The target is a bacteriocin immunity protein from Bacillota.

Target sequence: MRNGGQLTSQEFEEIKMLACKAIRASNKKSAEPFIKRLDFMQKTLDIEPYKRNVLAELVSYVSAASGRVSDKEHWIGAVNQSLFKLEPSSEDIGEMI

Starting antibody Fv: VH: QVQLVQSGAEVKKPGASVKVSCKASGYTFTSSYIHWVRQAPGQGLEWMGYINPNDGGTSYHQNFKDRVTMTRDTSISTAYMELSRLRSDDTAVYYCARLRKYGSPFSPFDIWGQGTTVTVSS VL: DIVMSQSPSSLSASVGDRVTITCKSSQSLSLSNLIFSYLAWYQQKPGKSPKLLIYWGDMLRSGVPDRFSGSGSGTDFTLTISSLQPEDFATYYCQQYYRGPTFGQGTKLEIK

Backbone model:
Amino acid sequence: MRNGGQLTSQEFEEIKMLACKAIRASNKKSAEPFIKRLDFMQKTLDIEPYKRNVLAELVSYVSAASGRVSDKEHWIGAVNQSLFKLEPSSEDIGEMI
Amino acid sequence: QVQLVQSGAEVKKPGASVKVSCKASGYTFTSSYIHWVRQAPGQGLEWMGYINPNDGGTSYHQNFKDRVTMTRDTSISTAYMELSRLRSDDTAVYYCARLRKYGSPFSPFDIWGQGTTVTVSS
Amino acid sequence: DIVMSQSPSSLSASVGDRVTITCKSSQSLSLSNLIFSYLAWYQQKPGKSPKLLIYWGDMLRSGVPDRFSGSGSGTDFTLTISSLQPEDFATYYCQQYYRGPTFGQGTKLEIK
Repeated sequence: MRNGGQLTSQEFEEIKMLACKAIRASNKKSAEPFIKRLDFMQKTLDIEPYKRNVLAELVSYVSAASGRVSDKEHWIGAVNQSLFKLEPSSEDIGEMI
Repeated sequence: QVQLVQSGAEVKKPGASVKVSCKASGYTFTSSYIHWVRQAPGQGLEWMGYINPNDGGTSYHQNFKDRVTMTRDTSISTAYMELSRLRSDDTAVYYCARLRKYGSPFSPFDIWGQGTTVTVSS
Repeated sequence: DIVMSQSPSSLSASVGDRVTITCKSSQSLSLSNLIFSYLAWYQQKPGKSPKLLIYWGDMLRSGVPDRFSGSGSGTDFTLTISSLQPEDFATYYCQQYYRGPTFGQGTKLEIK
């Protein structure tokens, strides 16, 4: 596996950028190219199985968070949790619920 | 239609207890946390704690930990907050608020109850 | 607790004015590996419960007029009303949800 099956910094930043653009798109149609690019990355990146599964979750949550949805605030929270699982940082994700 | 409906105003003496109810409708009660927030007259919002209606688990802010009990009855989709050993500075409007927990523990409060005025006076 | 400091405490403005309210947290609400900040803005009118306006730092809730916007990151956040309307007379609160929730002290907006 290239890079020990882990995402490179460039790959992770691209994933964040695509998720951000999809979520901020004015409607689902405008979000679709970014979601498709994420899905392509999920299927083709040379990454370990755990990271691949988390990226699949992320693609699903980004799709649910995109467009004019009634519970968008909730799905953005799910996206953030998946991003933390992909590349944990020394900063704790918030402790509350 | 999603809503949280709270019990009516209460007048209490110092040293007494009050129990406020919060009835949920229009959504699956166990799919969201219920938080309690109070607001003293002319003051800001103060978070008190939450209950997970699914398992009854709670977390209380340190300022209330010794005096607050949060419970729920899933058969009637109702959460309760009980505050004991009341003092005059517990006079406030008490709100329940929903925090969605689907897929994430980190959400803002999207639905609030109408508030319950509790007056503590001698 | 994460301390949330709002300014100003109150302000008066005319219909049509641009209004800016600031909120500062004692800790960063933005994580380097995440996209969105753990910050919300609420509007509260006298005798009413708070109403969610802005979530995740800058996302506008469905049904909220687009004259409301949020910006900022890290510890510094701003709520902007681009053209003040009579119905915007209210108190505004910021709130963090990175840890146990805490609120700013509020900003009372009065219409001249």

All structures and binding outcomes described here are computed predictions, not measurements.

## Design 1: H:Y102K

H:Y102K replaces a CDR-H3 tyrosine that rests against the target's His74. (H: and L: mark the binder's heavy and light chains, target residues have no prefix, and each chain is numbered sequentially.) The replacement leaves a far weaker predicted binder than the starting design, which remains the incumbent. No reliable pose emerges, suggesting that a flexible, charged chain cannot stand in for the aromatic ring.

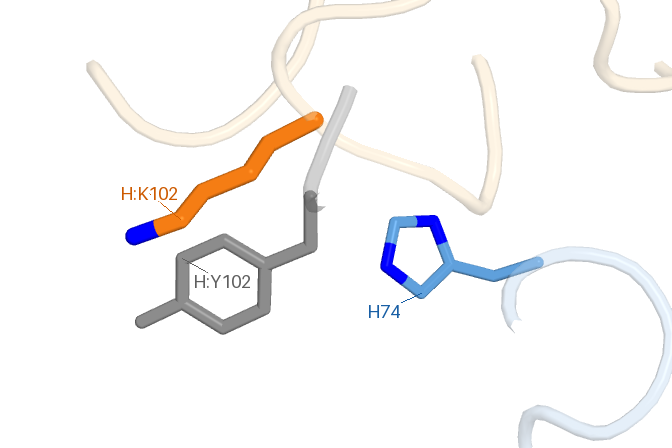
H:Y102K is overlaid on the earlier pose beside His74, with the old side chain gray, the new one orange and the target blue. Throughout, dashed lines are the polar contacts of just the one model drawn; some don't hold up in repeat predictions, and the text doesn't count them.

## Design 2: H:Y102R, L:L34T

H:Y102R changes the same tyrosine, while L:L34T replaces a CDR-L1 leucine lying against Asn80, Leu83 and Phe84. In this binder, the pair sharply reduces predicted binding. The complex cannot be modelled with confidence; losing either the ring or the leucine's hydrophobic contact could be responsible.

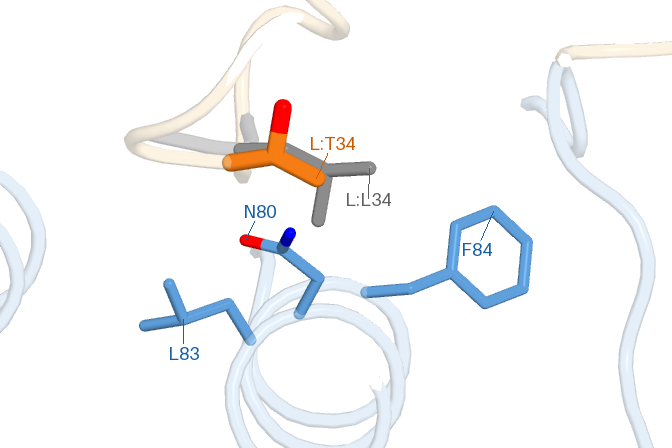
L:L34T is shown with Asn80, Leu83 and Phe84.

## Design 3: L:S32P, L:N33D, L:L34S

Three consecutive CDR-L1 residues change. L:Ser32 makes backbone hydrogen bonds to Lys16 and Glu91, L:Asn33 touches Phe12 and hydrogen-bonds to the Glu87 backbone, and L:Leu34 covers Asn80, Leu83 and Phe84. Relative to the incumbent, the replacements greatly weaken the modelled association. No dependable pose remains. Placing a charge and a small polar group beside hydrophobic residues is a plausible cause.

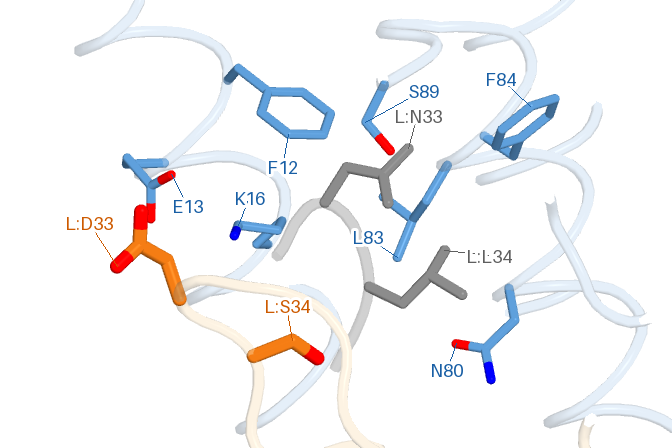
L:N33D and L:L34S are overlaid on the earlier pose near Phe12, Lys16, Leu83 and Phe84.

## Design 4: H:D55S, L:Y97F

H:D55S in CDR-H2 and L:Y97F in CDR-L3 replace residues with no lasting target contact. Placed in the incumbent, they seem inconsequential for predicted binding and are not kept. H:Ser55 only grazes Ile97, L:Phe97 remains unengaged, and H:Phe106 loses contact with Gly94. Both edited positions appear peripheral.

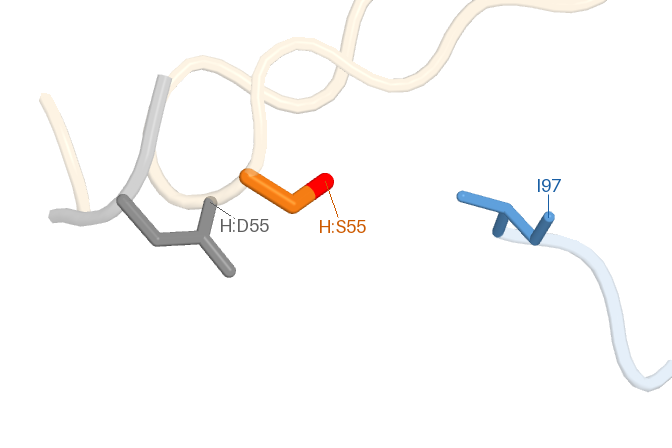
H:D55S is shown with Ile97.

## Design 5: H:K101N

H:K101N replaces a CDR-H3 lysine that just reaches His74. Assessed against the target, the variant shows essentially no change in predicted affinity, and the incumbent stays. The asparagine likewise only brushes His74, so charge at this position probably matters little.

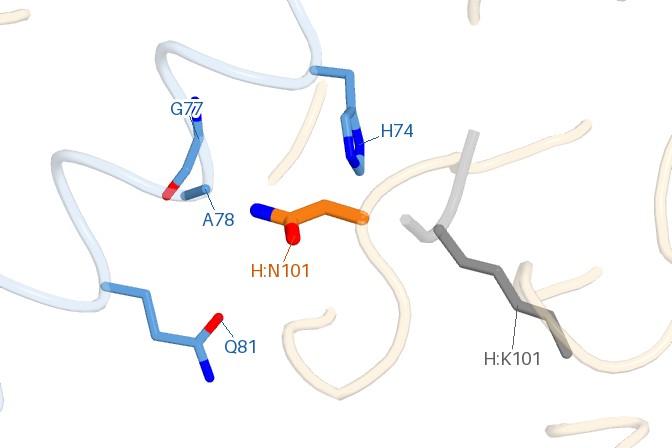
H:K101N is shown with His74, Gly77, Ala78 and Gln81.

## Design 6: L:L31N, L:N33D, L:L34T

These replacements remove L:Leu31 from beside Glu91, L:Asn33 from Phe12 and Glu87, and L:Leu34 from Asn80, Leu83 and Phe84. With all three in place, binding is expected to fall far below the incumbent's. No convincing pose is found. As in design 3, the loop may have become too polar for the surface it covers.

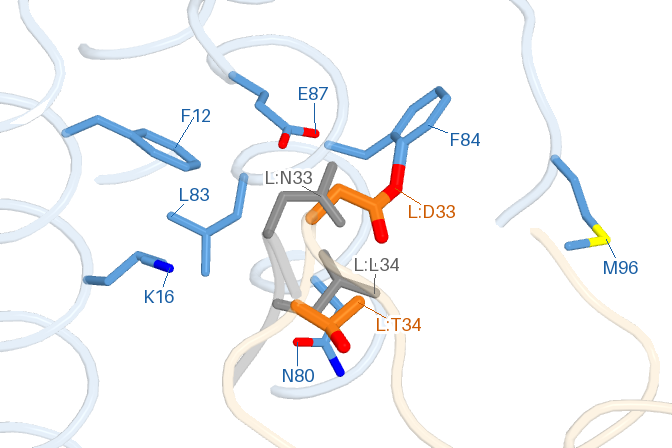
L:N33D and L:L34T are shown near Phe12, Leu83, Phe84 and Glu87.

## Design 7: L:Y38F

L:Y38F removes the hydroxyl from a CDR-L1 tyrosine in marginal contact with Ile93 and Gly94. It yields a stronger predicted binder, which becomes the incumbent. The phenylalanine merely skims Asn80, but H:Tyr102 gains contact with Trp75 and L:Phe36 with Cys20. Shedding a hydroxyl that is costly to bury may let the loops settle, although the ring's own contacts do not explain the gain.

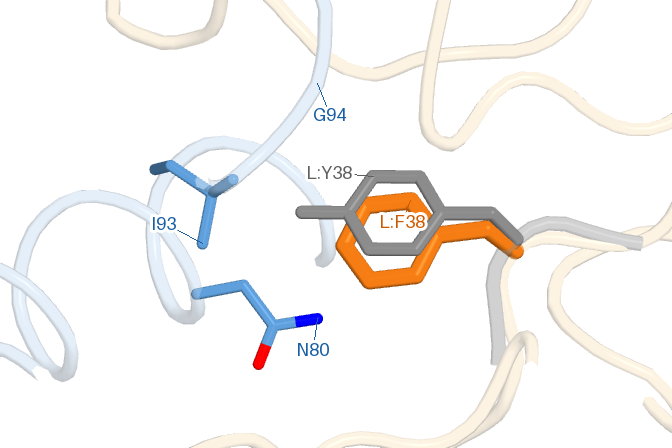
L:Y38F is shown with Asn80, Ile93 and Gly94.

## Design 8: H:S104W, L:S32P, L:Y98R

H:S104W replaces a CDR-H3 serine that sits against Gly77 and Ala78, with backbone-mediated hydrogen bonds to Gly77 and Gln81. L:S32P alters a residue whose backbone bonds to Lys16, and L:Y98R replaces a CDR-L3 ring touching Ile93. In this binder, the combination boosts predicted binding, and all three are carried forward.

H:Trp104 lies against Gln81, L:Pro32 keeps the Lys16 bond, and L:Arg98 pairs backbone to backbone with Gly94. Tryptophan offers more surface, proline may stiffen CDR-L1, and arginine may suit the target's acidic tail, but the credit cannot be divided.

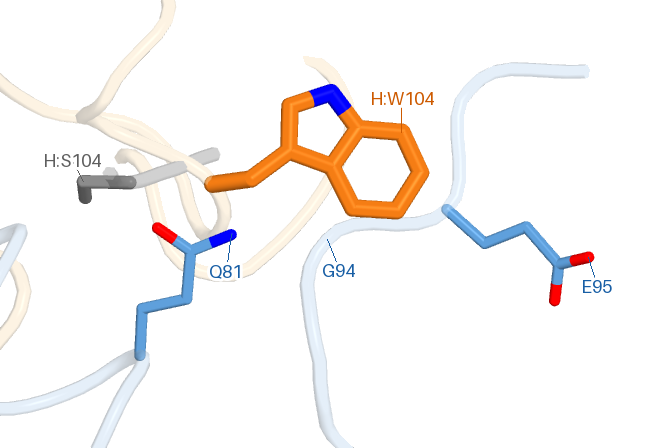
H:S104W is shown with Gln81, Gly94 and Glu95, the earlier binder overlaid on the new pose.

## Design 9: L:D58S

L:D58S replaces the CDR-L2 aspartate that forms a salt bridge with Arg24. Relative to the incumbent, it weakens the computed association. Serine still hydrogen-bonds to Arg24, which implies that the negative charge contributes something a neutral partner cannot.

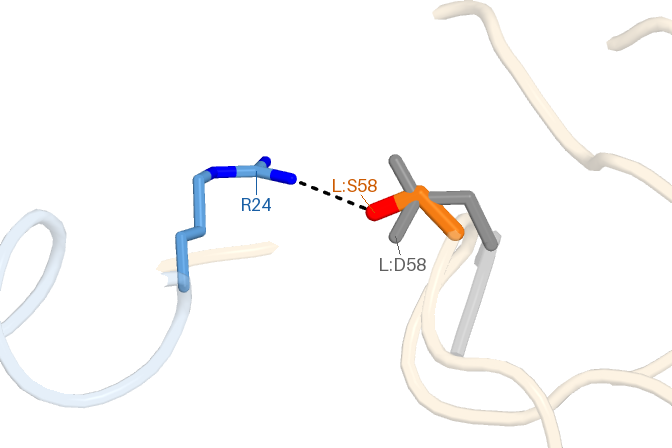
L:D58S is shown with Arg24.

## Design 10: H:S107G, L:R61K

H:S107G in CDR-H3 and L:R61K in CDR-L2 each replace a residue that scarcely reaches Glu73. Together they appear favorable to predicted binding, and this design becomes the incumbent. H:Gly107 has no stable contact, whereas L:Lys61 lies along Glu73, forms a salt bridge with it and hydrogen-bonds to the Ser70 backbone. A better-placed positive charge is the likely reason, though glycine may also help by relaxing its loop.

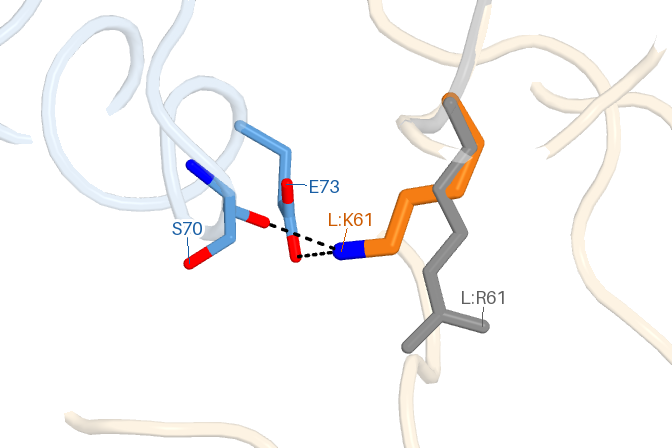
L:R61K is shown with Ser70 and Glu73.

## Design 11: H:W104Q, L:K61T

H:W104Q replaces a tryptophan that now spans Asn80, Gln81, Phe84 and Ile93 and hydrogen-bonds to Gln81. L:K61T removes the lysine holding Ser70 and Glu73. Against the target, the variant shows a large loss in predicted affinity. H:Gln104 touches Gln81, Ile93 and Met96, but L:Thr61 makes no steady contact. The missing salt bridge, the lost aromatic surface or both may account for this.

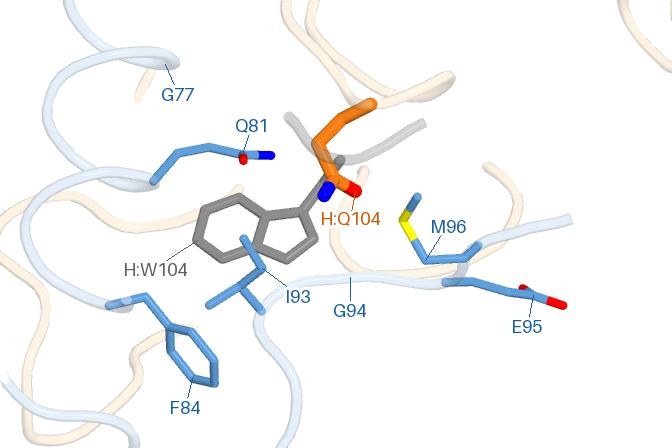
H:W104Q is shown near Gln81, Phe84, Ile93 and Met96.

## Design 12: H:R100M, H:Y102R, H:F106Y

All three replacements fall in CDR-H3, where H:Arg100 forms a salt bridge with Asp71 and touches His74, H:Tyr102 now covers Gly77 and Ala78, and H:Phe106 meets Met96. Once they are made, binding is expected to drop steeply from the incumbent's level.

H:Met100 touches Glu73, H:Arg102 contacts His74, Gly77 and Ala78 and bonds to Gln81, and H:Tyr106 disengages. H:Trp104 also leaves Asn80 and Gln81. The new contacts apparently cannot repay the lost salt bridge and disturbed aromatic packing.

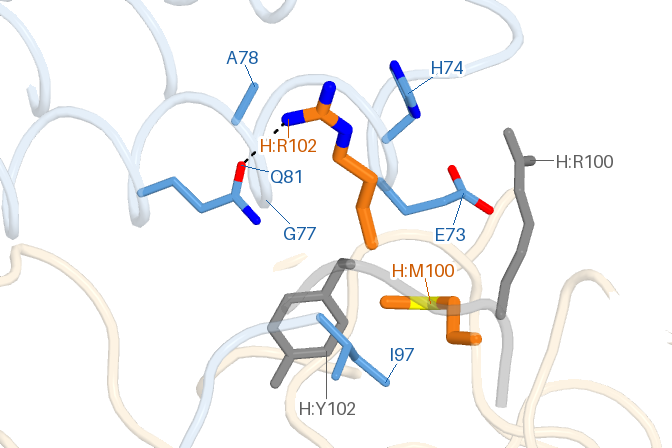
H:Y102R and H:R100M are shown near Glu73, His74, Gly77 and Gln81, the earlier binder overlaid on the new pose.

## Design 13: H:K101Y, H:P105I, L:N33I

Of the residues replaced, H:Lys101 grazes His74, H:Pro105 rests on Met96, and L:Asn33 touches Phe12 while bonding to the Glu87 backbone. The changes leave a weaker predicted binder.

Yet H:Tyr101 reaches Ile97, H:Ile105 lies along Glu95 to Ile97 with a backbone bond to Glu95, and L:Ile33 meets Phe12, Phe84 and Ser89. Meanwhile the Glu87 bond disappears, L:Leu34 loses Leu83, H:Trp104 loses Phe84 and H:Tyr102 loses Gly77. Contact with the presumably mobile tail may be a poor trade for contact with the helix.

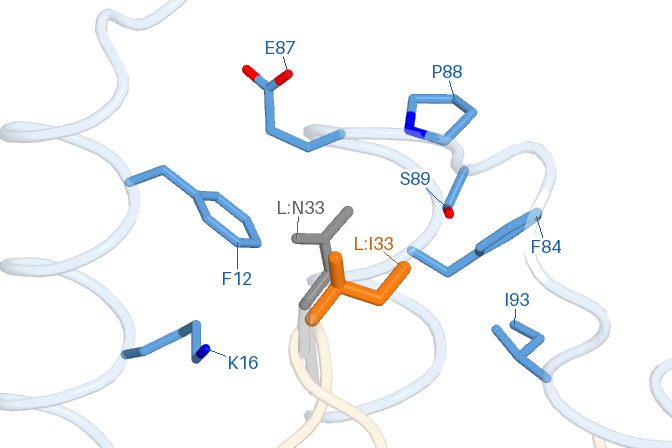
L:N33I is shown near Phe12, Phe84, Glu87 and Ser89.

## Design 14: L:L34N

L:L34N alone replaces the leucine nestled among Asn80, Leu83, Phe84 and Ile93. In this binder, it reduces predicted binding. Asparagine retains only the Asn80 contact. Because the two side chains are similar in size, the loss points to a need for hydrophobic character.

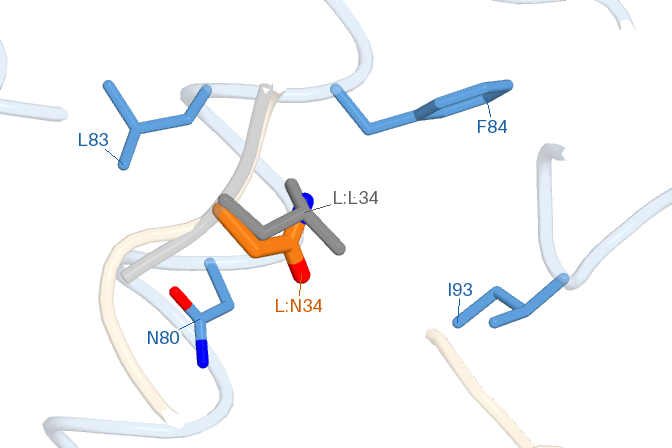
L:L34N is shown with Asn80, Leu83, Phe84 and Ile93.

## Design 15: L:L34P, L:I35L

L:L34P changes the same leucine, and L:I35L changes its neighbor, which contacts Lys16, Cys20 and Leu83 and makes a backbone hydrogen bond to Asn80. Relative to the incumbent, the pair severely weakens the modelled association. No trustworthy pose results. Proline lacks leucine's reach and may distort the loop, though its effect is not isolated here.

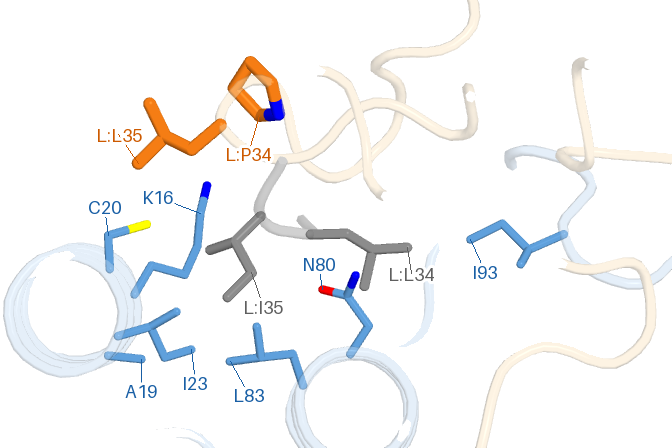
L:L34P and L:I35L are overlaid on the earlier pose near Lys16, Cys20, Asn80 and Leu83.

## Design 16: L:L34M, L:Y55E, L:G100H

L:L34M again replaces the leucine beside Leu83 and Phe84. L:Y55E replaces a framework tyrosine lying against Lys72 and Glu73, and L:G100H a CDR-L3 glycine that brushes Glu95 and Ile97. In the incumbent, the set seems highly unfavorable to predicted binding. L:Met34 keeps only Asn80, L:Glu55 sits against the like-charged Glu73, and L:His100 finds no steady partner. Repulsion and poorer hydrophobic fit probably combine.

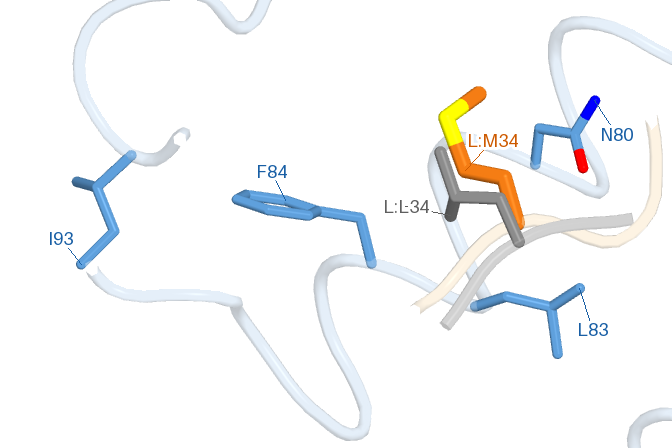
L:L34M is shown with Asn80, Leu83, Phe84 and Ile93.

## Design 17: H:Y102I, L:N33Y, L:K61N

These replacements take H:Tyr102 from Gly77 and Ala78, L:Asn33 from Phe12 and Glu87, and L:Lys61 from Ser70 and Glu73. The variant shows a large loss in computed affinity for the target. Without a reliable pose the cause is uncertain, but an aromatic contact, side-chain hydrogen bonding and a salt bridge are all put at risk together.

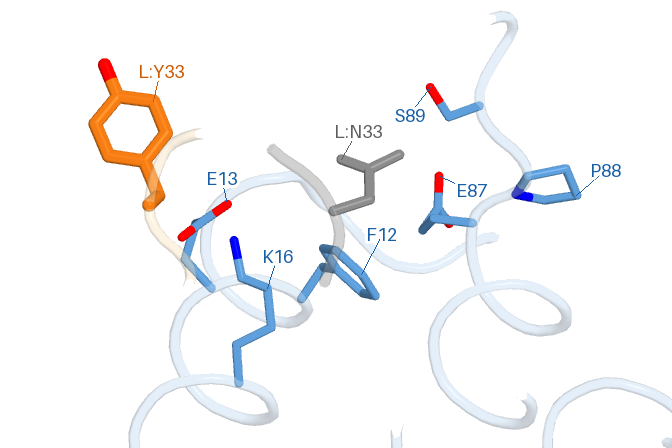
L:N33Y is overlaid on the earlier pose near Phe12, Lys16 and Glu87.

## Design 18: H:W104S, L:I35L

H:W104S restores serine where tryptophan covers Asn80, Gln81, Phe84 and Ile93, and L:I35L replaces the isoleucine against Lys16, Cys20 and Leu83. With both made, binding is expected to stay about level, and the incumbent is retained.

H:Ser104 hydrogen-bonds to the Glu95 backbone, while L:Leu35 preserves the isoleucine's contacts and adds Ala19. Unless the two effects cancel, tryptophan is dispensable and leucine tolerated, which casts suspicion on L:K61T in design 11 and L:L34P in design 15.

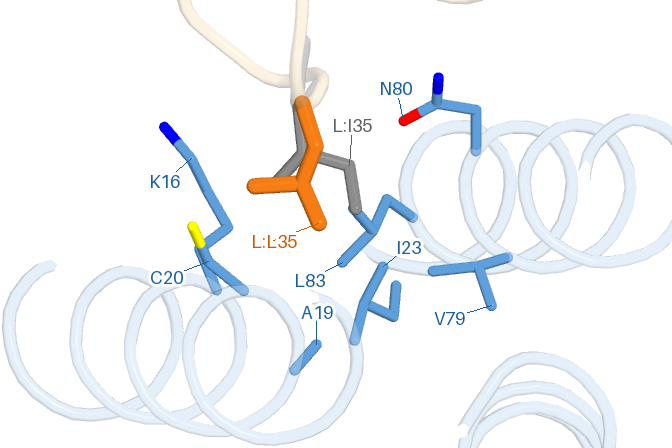
L:I35L is shown near Lys16, Ala19, Cys20, Asn80 and Leu83.

## The final design and what the target favors

Design 10 is the best overall, with far stronger predicted binding than the start. It carries H:S104W, H:S107G, L:S32P, L:Y38F, L:R61K and L:Y98R.

Final sequence: VH: QVQLVQSGAEVKKPGASVKVSCKASGYTFTSSYIHWVRQAPGQGLEWMGYINPNDGGTSYHQNFKDRVTMTRDTSISTAYMELSRLRSDDTAVYYCARLRKYGWPFGPFDIWGQGTTVTVSS VL: DIVMSQSPSSLSASVGDRVTITCKSSQSLSLPNLIFSFLAWYQQKPGKSPKLLIYWGDMLKSGVPDRFSGSGSGTDFTLTISSLQPEDFATYYCQQYRRGPTFGQGTKLEIK

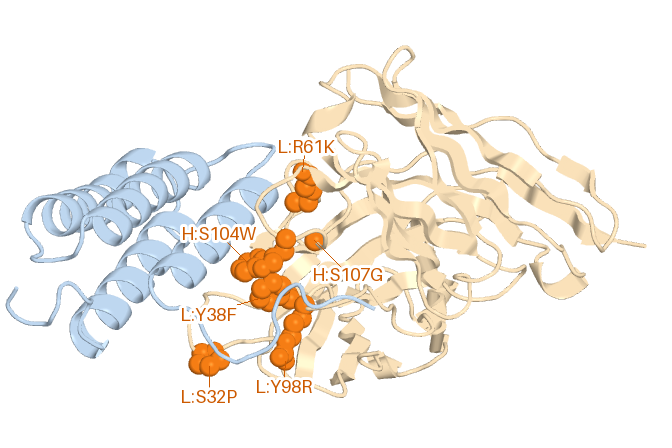
The final complex is shown with the target pale blue, the binder pale orange and the side chains that differ from the start as orange spheres.

The predictions favor a hydrophobic CDR-L1 tip on the target's helices: L:Leu34 against Leu83 and Phe84, and L:Ile35, or probably leucine there, against Lys16 and Cys20. Nearby, L:Phe38 is preferred to tyrosine. In CDR-H3 they favor the aromatic H:Tyr102 on the helix running through His74, Gly77 and Ala78.

Around these contacts, they favor complementary charges. The clearest case is L:Asp58 opposite Arg24. Support for L:Lys61 opposite Glu73, H:Arg100 opposite Asp71 and L:Arg98 opposite Glu91 comes only from combined replacements, as does support for L:Asn33 and its bond to Glu87. H:Asp55, H:Lys101 and L:Tyr97 tolerate modest change, and H:Trp104 may not be essential.

The predictions disfavor polar replacements for L:Leu34, loss of the H:Tyr102 ring and removal of the charge facing Arg24. Less certainly, they also disfavor proline or methionine in place of L:Leu34, a further acid beside Glu73, and contacts with the tail gained at the expense of those with the helices.